The target is a DUF4180 domain-containing protein from Bacteria, and the sequence used may be one domain of it: MKTDIMRKNETEVAVIYSDEPLITDIQSALDLAMTVKHETGCTNIALNKDAVTDGFFILSTCLAGEILQKFVNYGIRFAIYGDFSKYTDGWLF
The starting binder, a 63-residue minibinder, was: QSIEEQFERNLEYMTEGHERNPGNRYLREAFAIAYAFARGTGFVPRDSRAFRRAERLYRRYFQ

The two are predicted to dock like this:
């Protein structure tokens, strides 16, 4: 896992890269966010797409909704970056 | 491709998801979070097509 803190307009973003999934369920998502917050103080998190399990993008799993609701509750802003070409037709059902 | 361009693609992806499925609560939340990230961090230019499209969608459904 590689973390770069990037700054713009008095805000910081923890830009995380991983070759392996880091977010695979609700608990792993919370563990990542809390670890980043504790170690860096940053609550704005960006994560490469390949570090997020494919199930996140499958709506019937409800994983995205539950994880994102938790992030809102803990004051976490979240973005996914990288290659979305596999999902160019939108979210999977 | 710069990180800012990749954040623009994130915003576009989440914007399209909500636009195509306006009744889906999970996609609405994913869009709202992507917009909050873009607006709150400044990494997506406010004059970009991605940001203006997202802002129009946000005003339509969240105002």
């Amino acid at each position: 896992m590689k973390t770069d803190i990037m700054r713009k307009n008095e805000t910081e973003v923890a830009v995380i890269y991983s070759d392996e999934p880091l977010i695979t369920d609700i608990q792993s998502a919370l563990d990542l966010a809390m670890t980043v917050k504790h170690e860096t103080g940053c609550t704005n998190i960006a994560l490469n797409k390949d570090a997020v399990t494919d199930g996140f993008f499958i709506l019937s799993t409800c994983l995205a909704g539950e994880i994102l609701q938790k992030f809102v509750n803990y004051g976490i802003r979240f973005a996914i970056y990288g290659d979305f070409s596999k999902y160019t037709d939108g979210w999977l059902f | 491709q710069s990180i800012e361009e990749q954040f623009e693609r994130n915003l576009e992806y989440m914007t399209e998801g909500h636009e195509r499925n306006p009744g889906n609560r999970y996609l609405r939340e994913a869009f709202a979070i992507a917009y909050a990230f873009a607006r709150g961090t400044g990494f997506v230019p406010r004059d970009s097509r991605a940001f203006r499209r997202a802002e129009r969608l946000y005003r339509r459904y969240f105002q």

The site on the target combines a strand surface with neighbouring helices and loops. Its strands supply M6, K8, V13, A46, R77, F78, A79, I80 and Y81; its helices supply F57, L59, G65, L68 and Q69; and its loops supply C62, G82, F84, Y87, D89, G90, W91 and F93. Most of this surface is greasy or aromatic, with positive charge at K8 and R77 and exposed backbone at several points. The binder met it mainly with two helices and the loops that follow them. In helix 1, I3, Q6, F7 and N10 lay along the target's strands, while Y13 and M14 reached its aromatic loops. In helix 2, Y26 and L27 faced the target's helices, and I33, F37 and T41 returned to the strands.

The structures, contacts and rankings described here are all computed, and only experiments could show whether any of these designs binds. Each design was made from the baseline, meaning the best-ranked design up to that point, and was compared with it.

The first design carried three substitutions, I3D, Q6E and F43Y, and it ranked far worse than the starting sequence. In the baseline, I3 packed against the target's M6 and Y81, Q6 packed on Y81 and its side chain hydrogen-bonded to the backbone of G82, and F43, in the loop after helix 2, covered M6, K8 and V13. The new model was too uncertain for its contacts to be read. One likely problem is that I3D put a charge where a greasy side chain had met M6 and Y81, but the three changes cannot be separated. The starting sequence remained the baseline.

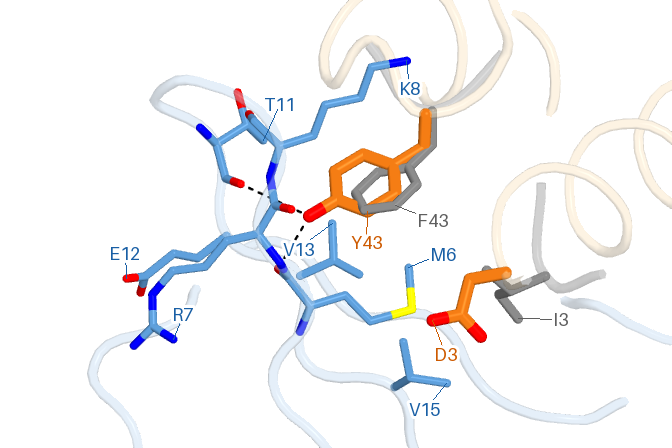
The substitutions I3D and F43Y near the target's M6, K8 and V13, with the old side chains in gray, the new ones in orange and the target's residues in blue. Each close-up shows one of several predicted models, with close polar atoms joined by dashes; some don't hold up in repeat predictions, and the text doesn't count them.

The next design made one substitution, F37Y, in helix 2, and it too ranked far worse. F37 had packed on the target's V13, R77, F78 and A79, a mostly greasy patch. Tyrosine keeps the aromatic ring but adds a hydroxyl, and the extra polarity may have been poorly tolerated there. The model gave no dependable placement for Y37, so this remains an inference. F37 was kept.

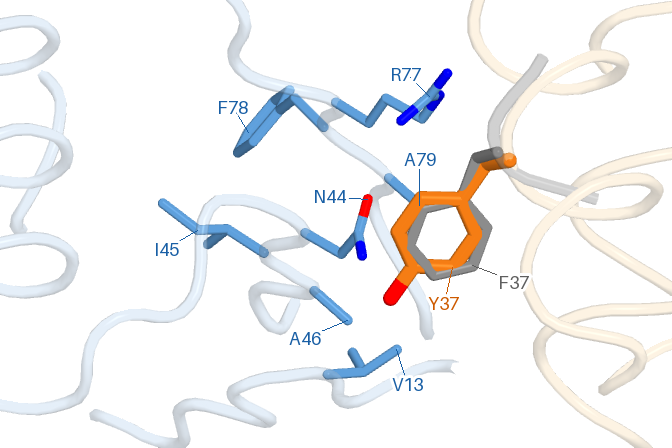
The substitution F37Y beside the target's V13, R77, F78 and A79.

Y13L and I33Y were then combined, one in each helix, and the pair is predicted to be strongly deleterious. Y13 had sat among the target's F57, F84, Y87, G90 and W91, while I33 had packed on L68, V72 and F78. Neither new side chain could be placed with confidence. Y13L removed an aromatic ring from a cluster rich in aromatic residues, which may have cost favourable packing; I33Y brought in a bulkier side chain, and its share of the loss is unknown. Both changes were dropped.

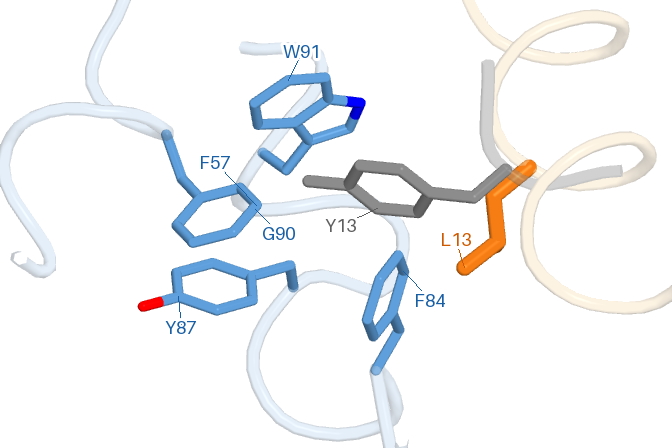
The substitution Y13L among the target's F57, F84, Y87, G90 and W91.

A36P, a single substitution within helix 2, ranked worse than the baseline. Position 36 made only slight contact with the target's R77, both before and after. The differences lay elsewhere: N10 shifted its packing from A79 and I80 to F84, Y13 lost F57, and T41 gained packing on T11. Proline fits poorly inside a helix, so a disturbance of the binder's own shape is a plausible cause. A36 stayed.

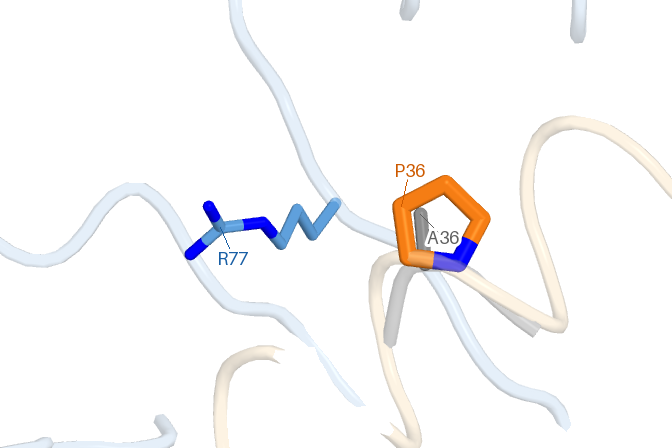
The substitution A36P near the target's R77.

E4K reversed a charge in helix 1, and the design ranked worse. E4 had formed a salt bridge with the target's K8. A lysine there would set positive charge against positive charge, and repulsion probably contributed to the drop, although the new contacts could not be resolved. The baseline kept its glutamate.

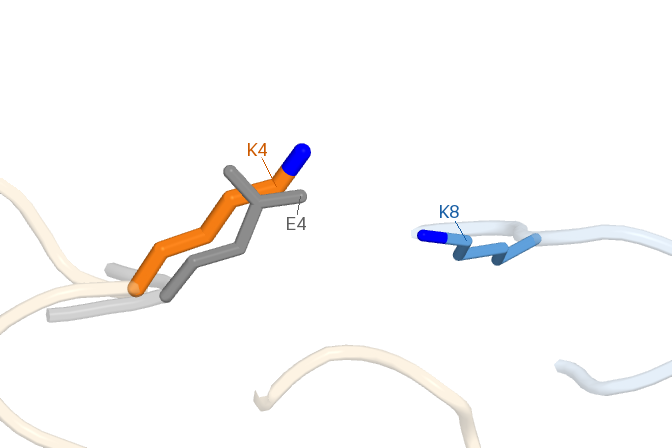
The substitution E4K facing the target's K8.

The following design paired N24W, in the loop between the helices, with T41A, near the end of helix 2. It ranked far worse. N24 had only grazed the target's L59 and F93, whereas T41 had packed on V13 and N44 and made a hydrogen bond to T11 through its own backbone. The variant's pose was not reliable enough to show what became of either position. The much larger tryptophan may have been hard to fit in the loop, but T41A could equally have mattered. Neither was carried forward.

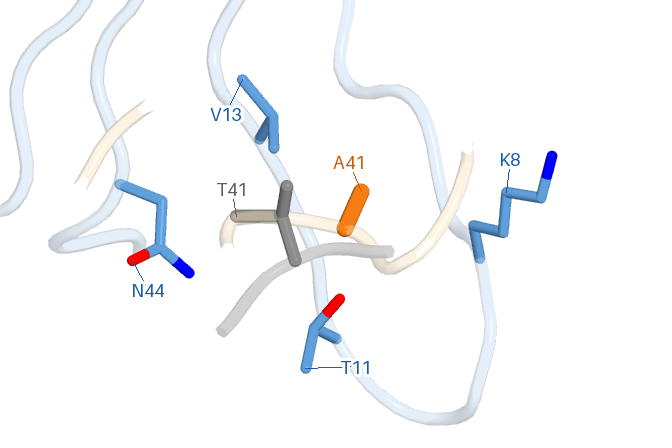
The substitution T41A near the target's T11, V13 and N44, with the variant laid onto the earlier design's pose.

I33G, T41V and F43A were tried together and ranked worse. Here the model did show the contacts. G33 retained only a light touch on the target's F78, and A43 lost its steady contact with M6, K8 and V13. V41 still packed on V13 and N44, but the backbone hydrogen bond to T11 was gone. Some contacts appeared in exchange, including F7 on M6 and L27 on F93, while I3 lost M6 and Y13 lost F57. The smaller side chains at 33 and 43 left less surface to pack, which may explain the decline, though no single change can be blamed. The baseline did not move.

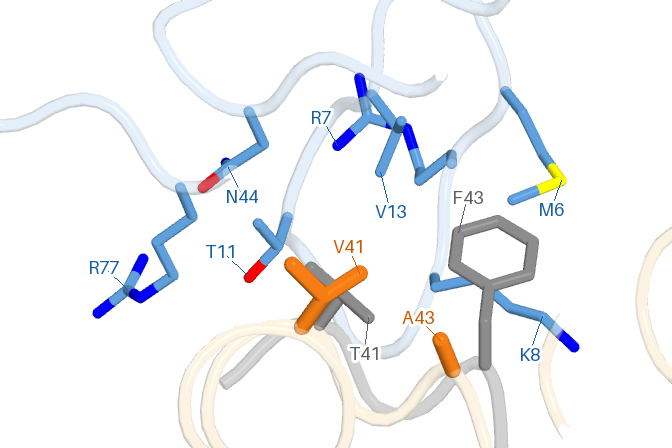
The substitutions T41V and F43A near the target's M6, K8, V13 and N44.

Q6W and G42E came next, in helix 1 and the loop after helix 2, and the design ranked far worse. Q6 had combined packing on the target's Y81 with a side-chain hydrogen bond to the backbone of G82; G42 had only brushed K8 and N9. The new arrangement could not be read. Tryptophan is much larger than glutamine and lacks its amide group, so it probably could not replace both roles, but the effect of G42E was not isolated. Q6 and G42 were retained.

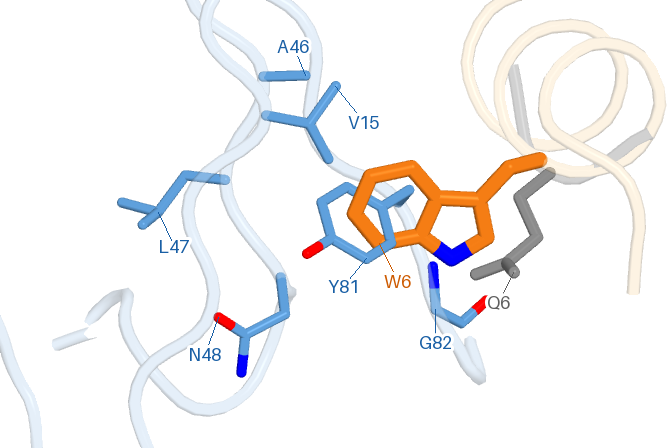
The substitution Q6W near the target's Y81 and G82, with the variant laid onto the earlier design's pose.

I33W was joined with T41H, both in helix 2, and the result is predicted to be strongly deleterious. I33 had packed on the target's L68, V72 and F78, and T41 had held V13, N44 and T11 as described above. Both replacements are bulkier, and crowding is a reasonable suspicion, but the model offered no trustworthy view of either one. The design was set aside.

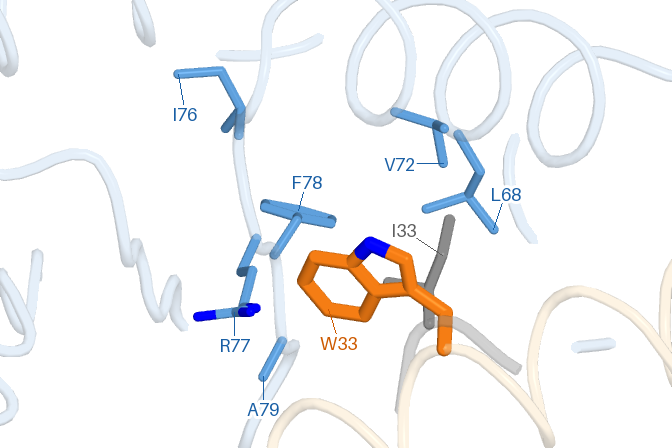
The substitution I33W near the target's L68, V72 and F78.

N10L and Y26K then changed one position in each helix, and the pair ranked far worse. N10 had packed on the target's A79 and I80 while its side chain hydrogen-bonded to the backbone of I80. Y26 had packed on C62 and G65. Leucine cannot make the hydrogen bond that asparagine made, which may have hurt, but Y26K also put a charge in a new place. With no clear pose, the two effects stay entangled. N10 and Y26 remained in the baseline.

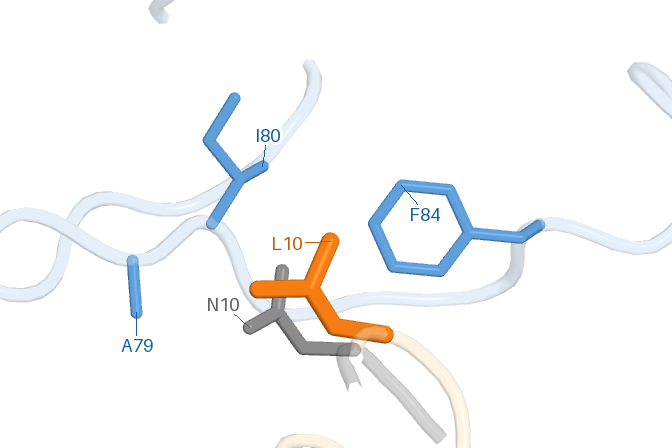
The substitution N10L beside the target's A79, I80 and F84.

Another design combined N10M, R20E and L27H, and it ranked far worse as well. Besides the N10 contacts, it put at risk a side-chain hydrogen bond from R20 to the backbone of the target's D89 and the packing of L27 on L59 and W91. None of the new contacts could be established. Methionine, like leucine, lacks the amide of N10, and that loss may have contributed alongside the other two changes. All three were discarded.

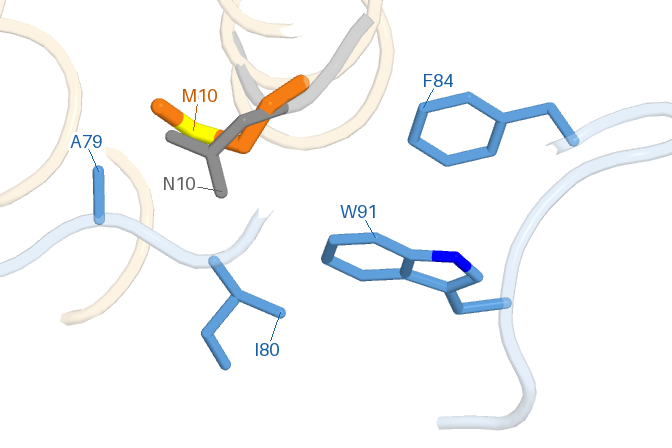
The substitution N10M near the target's A79, I80, F84 and W91.

Y13F and N21H were tested together, and this design ranked far better. F13 kept every packing contact that Y13 had made, with the target's F57, F84, Y87, G90 and W91. In the loop after helix 1, N21 had hardly met F93, whereas H21 packed on it. Elsewhere, F37 gained N44 and I3 lost Y81. The gain may reflect aromatic side chains suiting an aromatic part of the target, but the contributions of the two substitutions were not separated. Both were carried forward, so the baseline now held F13 and H21.

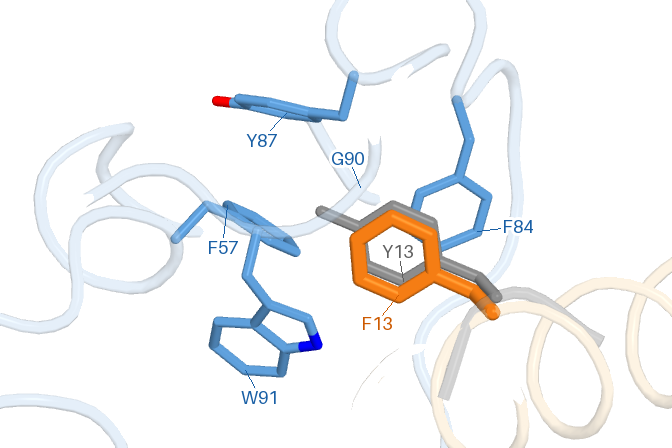
The substitution Y13F among the target's F57, F84, Y87, G90 and W91.

On that new baseline, E4K was tried again, this time with F37L, and the design ranked far worse. E4 still paired with the target's K8, and F37 now packed on V13, N44, R77, F78 and A79. The charge reversal had already ranked worse alone; F37L also replaced an aromatic ring with a smaller side chain, which may have added to the loss. The contacts of the variant were too uncertain to settle the matter, and the baseline held.

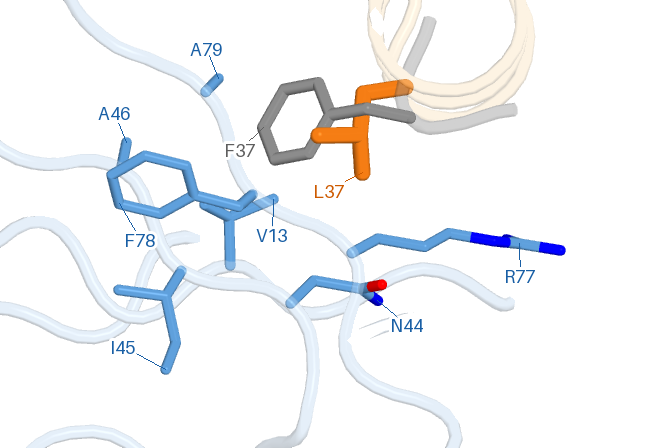
The substitution F37L near the target's V13, N44, R77, F78 and A79.

Q6M and R20F, both in helix 1, were predicted to be strongly deleterious as a pair. Each replaced a side chain that had hydrogen-bonded to the target's backbone, Q6 at G82 and R20 at D89, with one that cannot do so. That shared loss of polarity is a plausible reason, though the model did not place M6 or F20 firmly enough to confirm it. Q6 and R20 were kept.

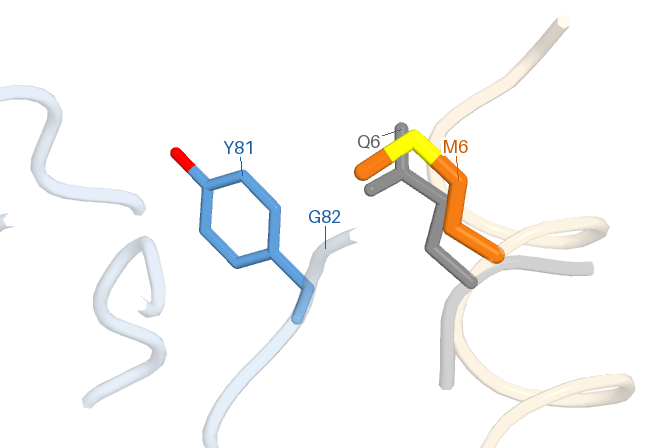
The substitution Q6M near the target's Y81 and G82.

E4Q and M14T followed, again in helix 1, and the design ranked far worse. Q4 had no lasting contact with the target, so the salt bridge to K8 was lost, and T14 only skimmed W91, on which M14 had packed. I3 regained Y81, but F37 gave up N44. Loss of charge at 4 and of greasy bulk at 14 both fit the result, and their shares cannot be told apart. Neither change was adopted.

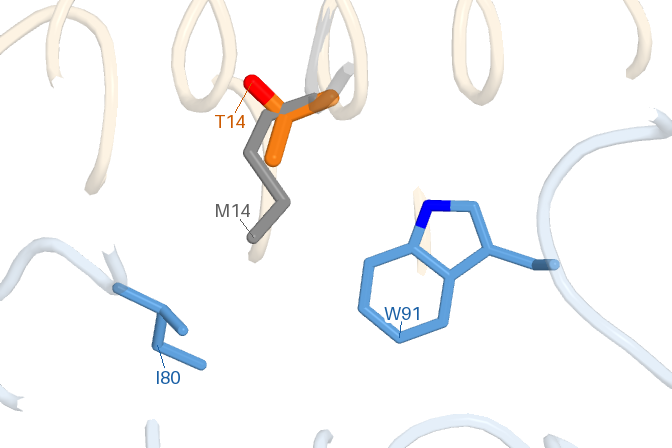
The substitution M14T beside the target's W91 and I80.

Y26S was made alone, at the start of helix 2, and it ranked better. Y26 had packed on the target's C62 and G65; S26 touched only L59 and G65, and lightly. The one gain elsewhere was E29 packing on Q69. Fewer contacts at the changed position do not readily explain an improvement. Perhaps the smaller side chain relieved some crowding, but the model does not show this directly. S26 joined F13 and H21 in the baseline.

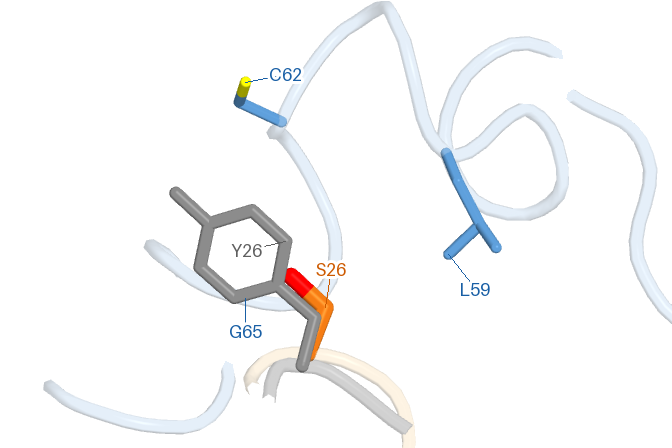
The substitution Y26S near the target's L59, C62 and G65.

N10F, a single substitution in helix 1, ranked far worse. This time the pose was readable: F10 still packed on the target's A79 and I80 and even added F84, but the hydrogen bond to the backbone of I80 disappeared. E29 also lost L68 and Q69, and F37 lost N44. Extra greasy contact evidently did not make up for what was lost, and the missing hydrogen bond is a likely part of that. N10 was retained.

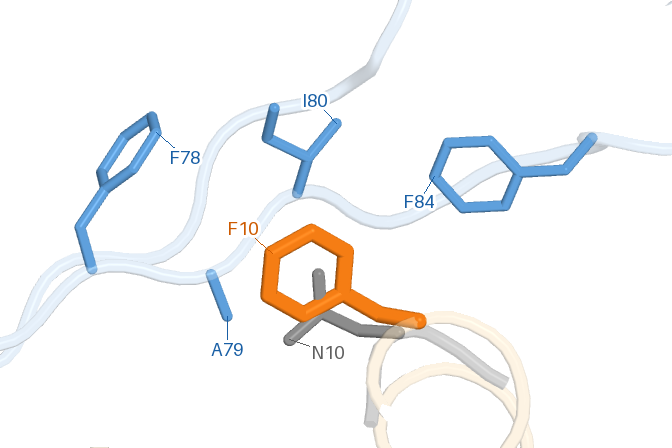
The substitution N10F near the target's A79, I80 and F84.

H18F, E29L and I33S were introduced together, and the design ranked better. Position 18 had no steady contact with the target before or after. E29 had packed on L68 and Q69; L29 packed on G65 instead. S33 kept L68, lost its packing on V72 and F78, and gained a side-chain hydrogen bond to the backbone of F78. Nearby, N24 packed on L59, S26 hydrogen-bonded through its side chain to the backbone of G65, and I3 again reached Y81. The new polar contacts may have helped, but the benefit cannot be assigned to any one substitution. All three were carried forward.

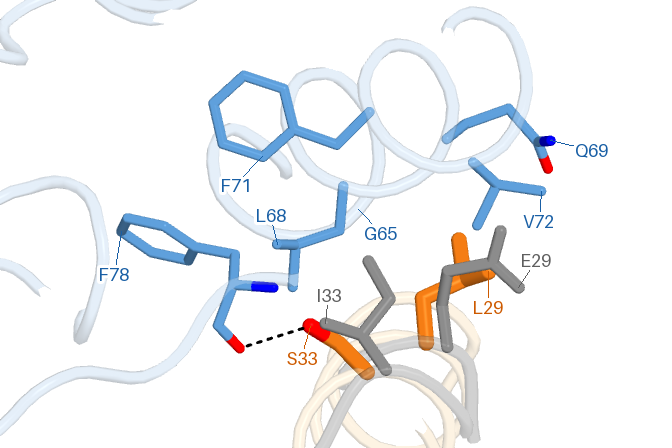
The substitutions E29L and I33S near the target's G65, L68, Q69, V72 and F78.

This last design was the best overall and ranked far better than the starting sequence. It carries Y13F, H18F, N21H, Y26S, E29L and I33S: QSIEEQFERNLEFMTEGFERHPGNRSLRLAFASAYAFARGTGFVPRDSRAFRRAERLYRRYFQ

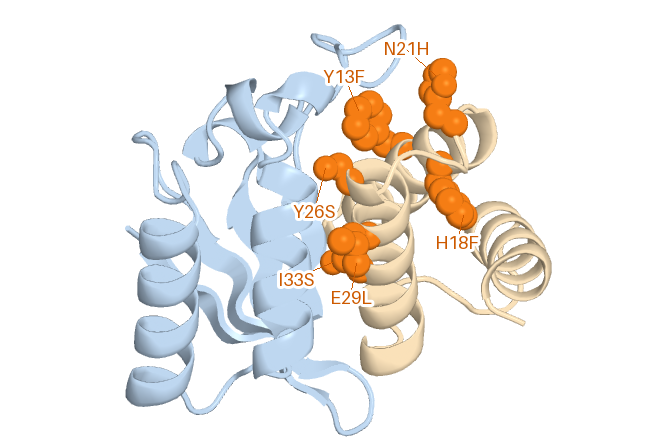
The whole final complex, with the target in pale blue, the binder in pale orange and the side chains that differ from the start shown as orange spheres.

Taken together, the predictions favor a binder that matches this target's greasy and aromatic surface while keeping a few well-placed polar contacts. Position 37 carries much of the strand contact and seems to want phenylalanine: tyrosine alone ranked far worse, and leucine failed alongside E4K. Position 13 lies in the aromatic pocket, where phenylalanine appeared in a much better design and leucine in a much worse one, each with a partner change. A histidine at 21 can add packing on F93, though its own value was not isolated.

Position 10 needs more than grease. Asparagine both packs and hydrogen-bonds to the backbone of I80; phenylalanine alone ranked far worse, and leucine and methionine appeared only in designs that did the same. Glutamine at 6 has a similar double role at Y81 and G82, and all three replacements tried there fell in far worse combinations. A negative charge at 4 is favored opposite K8, since lysine alone ranked worse, even though the salt bridge is not among the final design's confident contacts.

Helix 2 is less simple. Small, polar serine is favored at 26. At 33, serine was accepted within a better combination, while glycine, tyrosine and tryptophan appeared only in worse ones, so neither bulk nor greasiness is a safe goal there. Keeping I3, M14, L27, T41 and F43 is the cautious choice, because every design that changed them ranked lower, always with other substitutions present. What the predictions advise against is proline at 36, positive charge facing K8, and trading a hydrogen-bonding side chain for a larger greasy one simply to gain contact.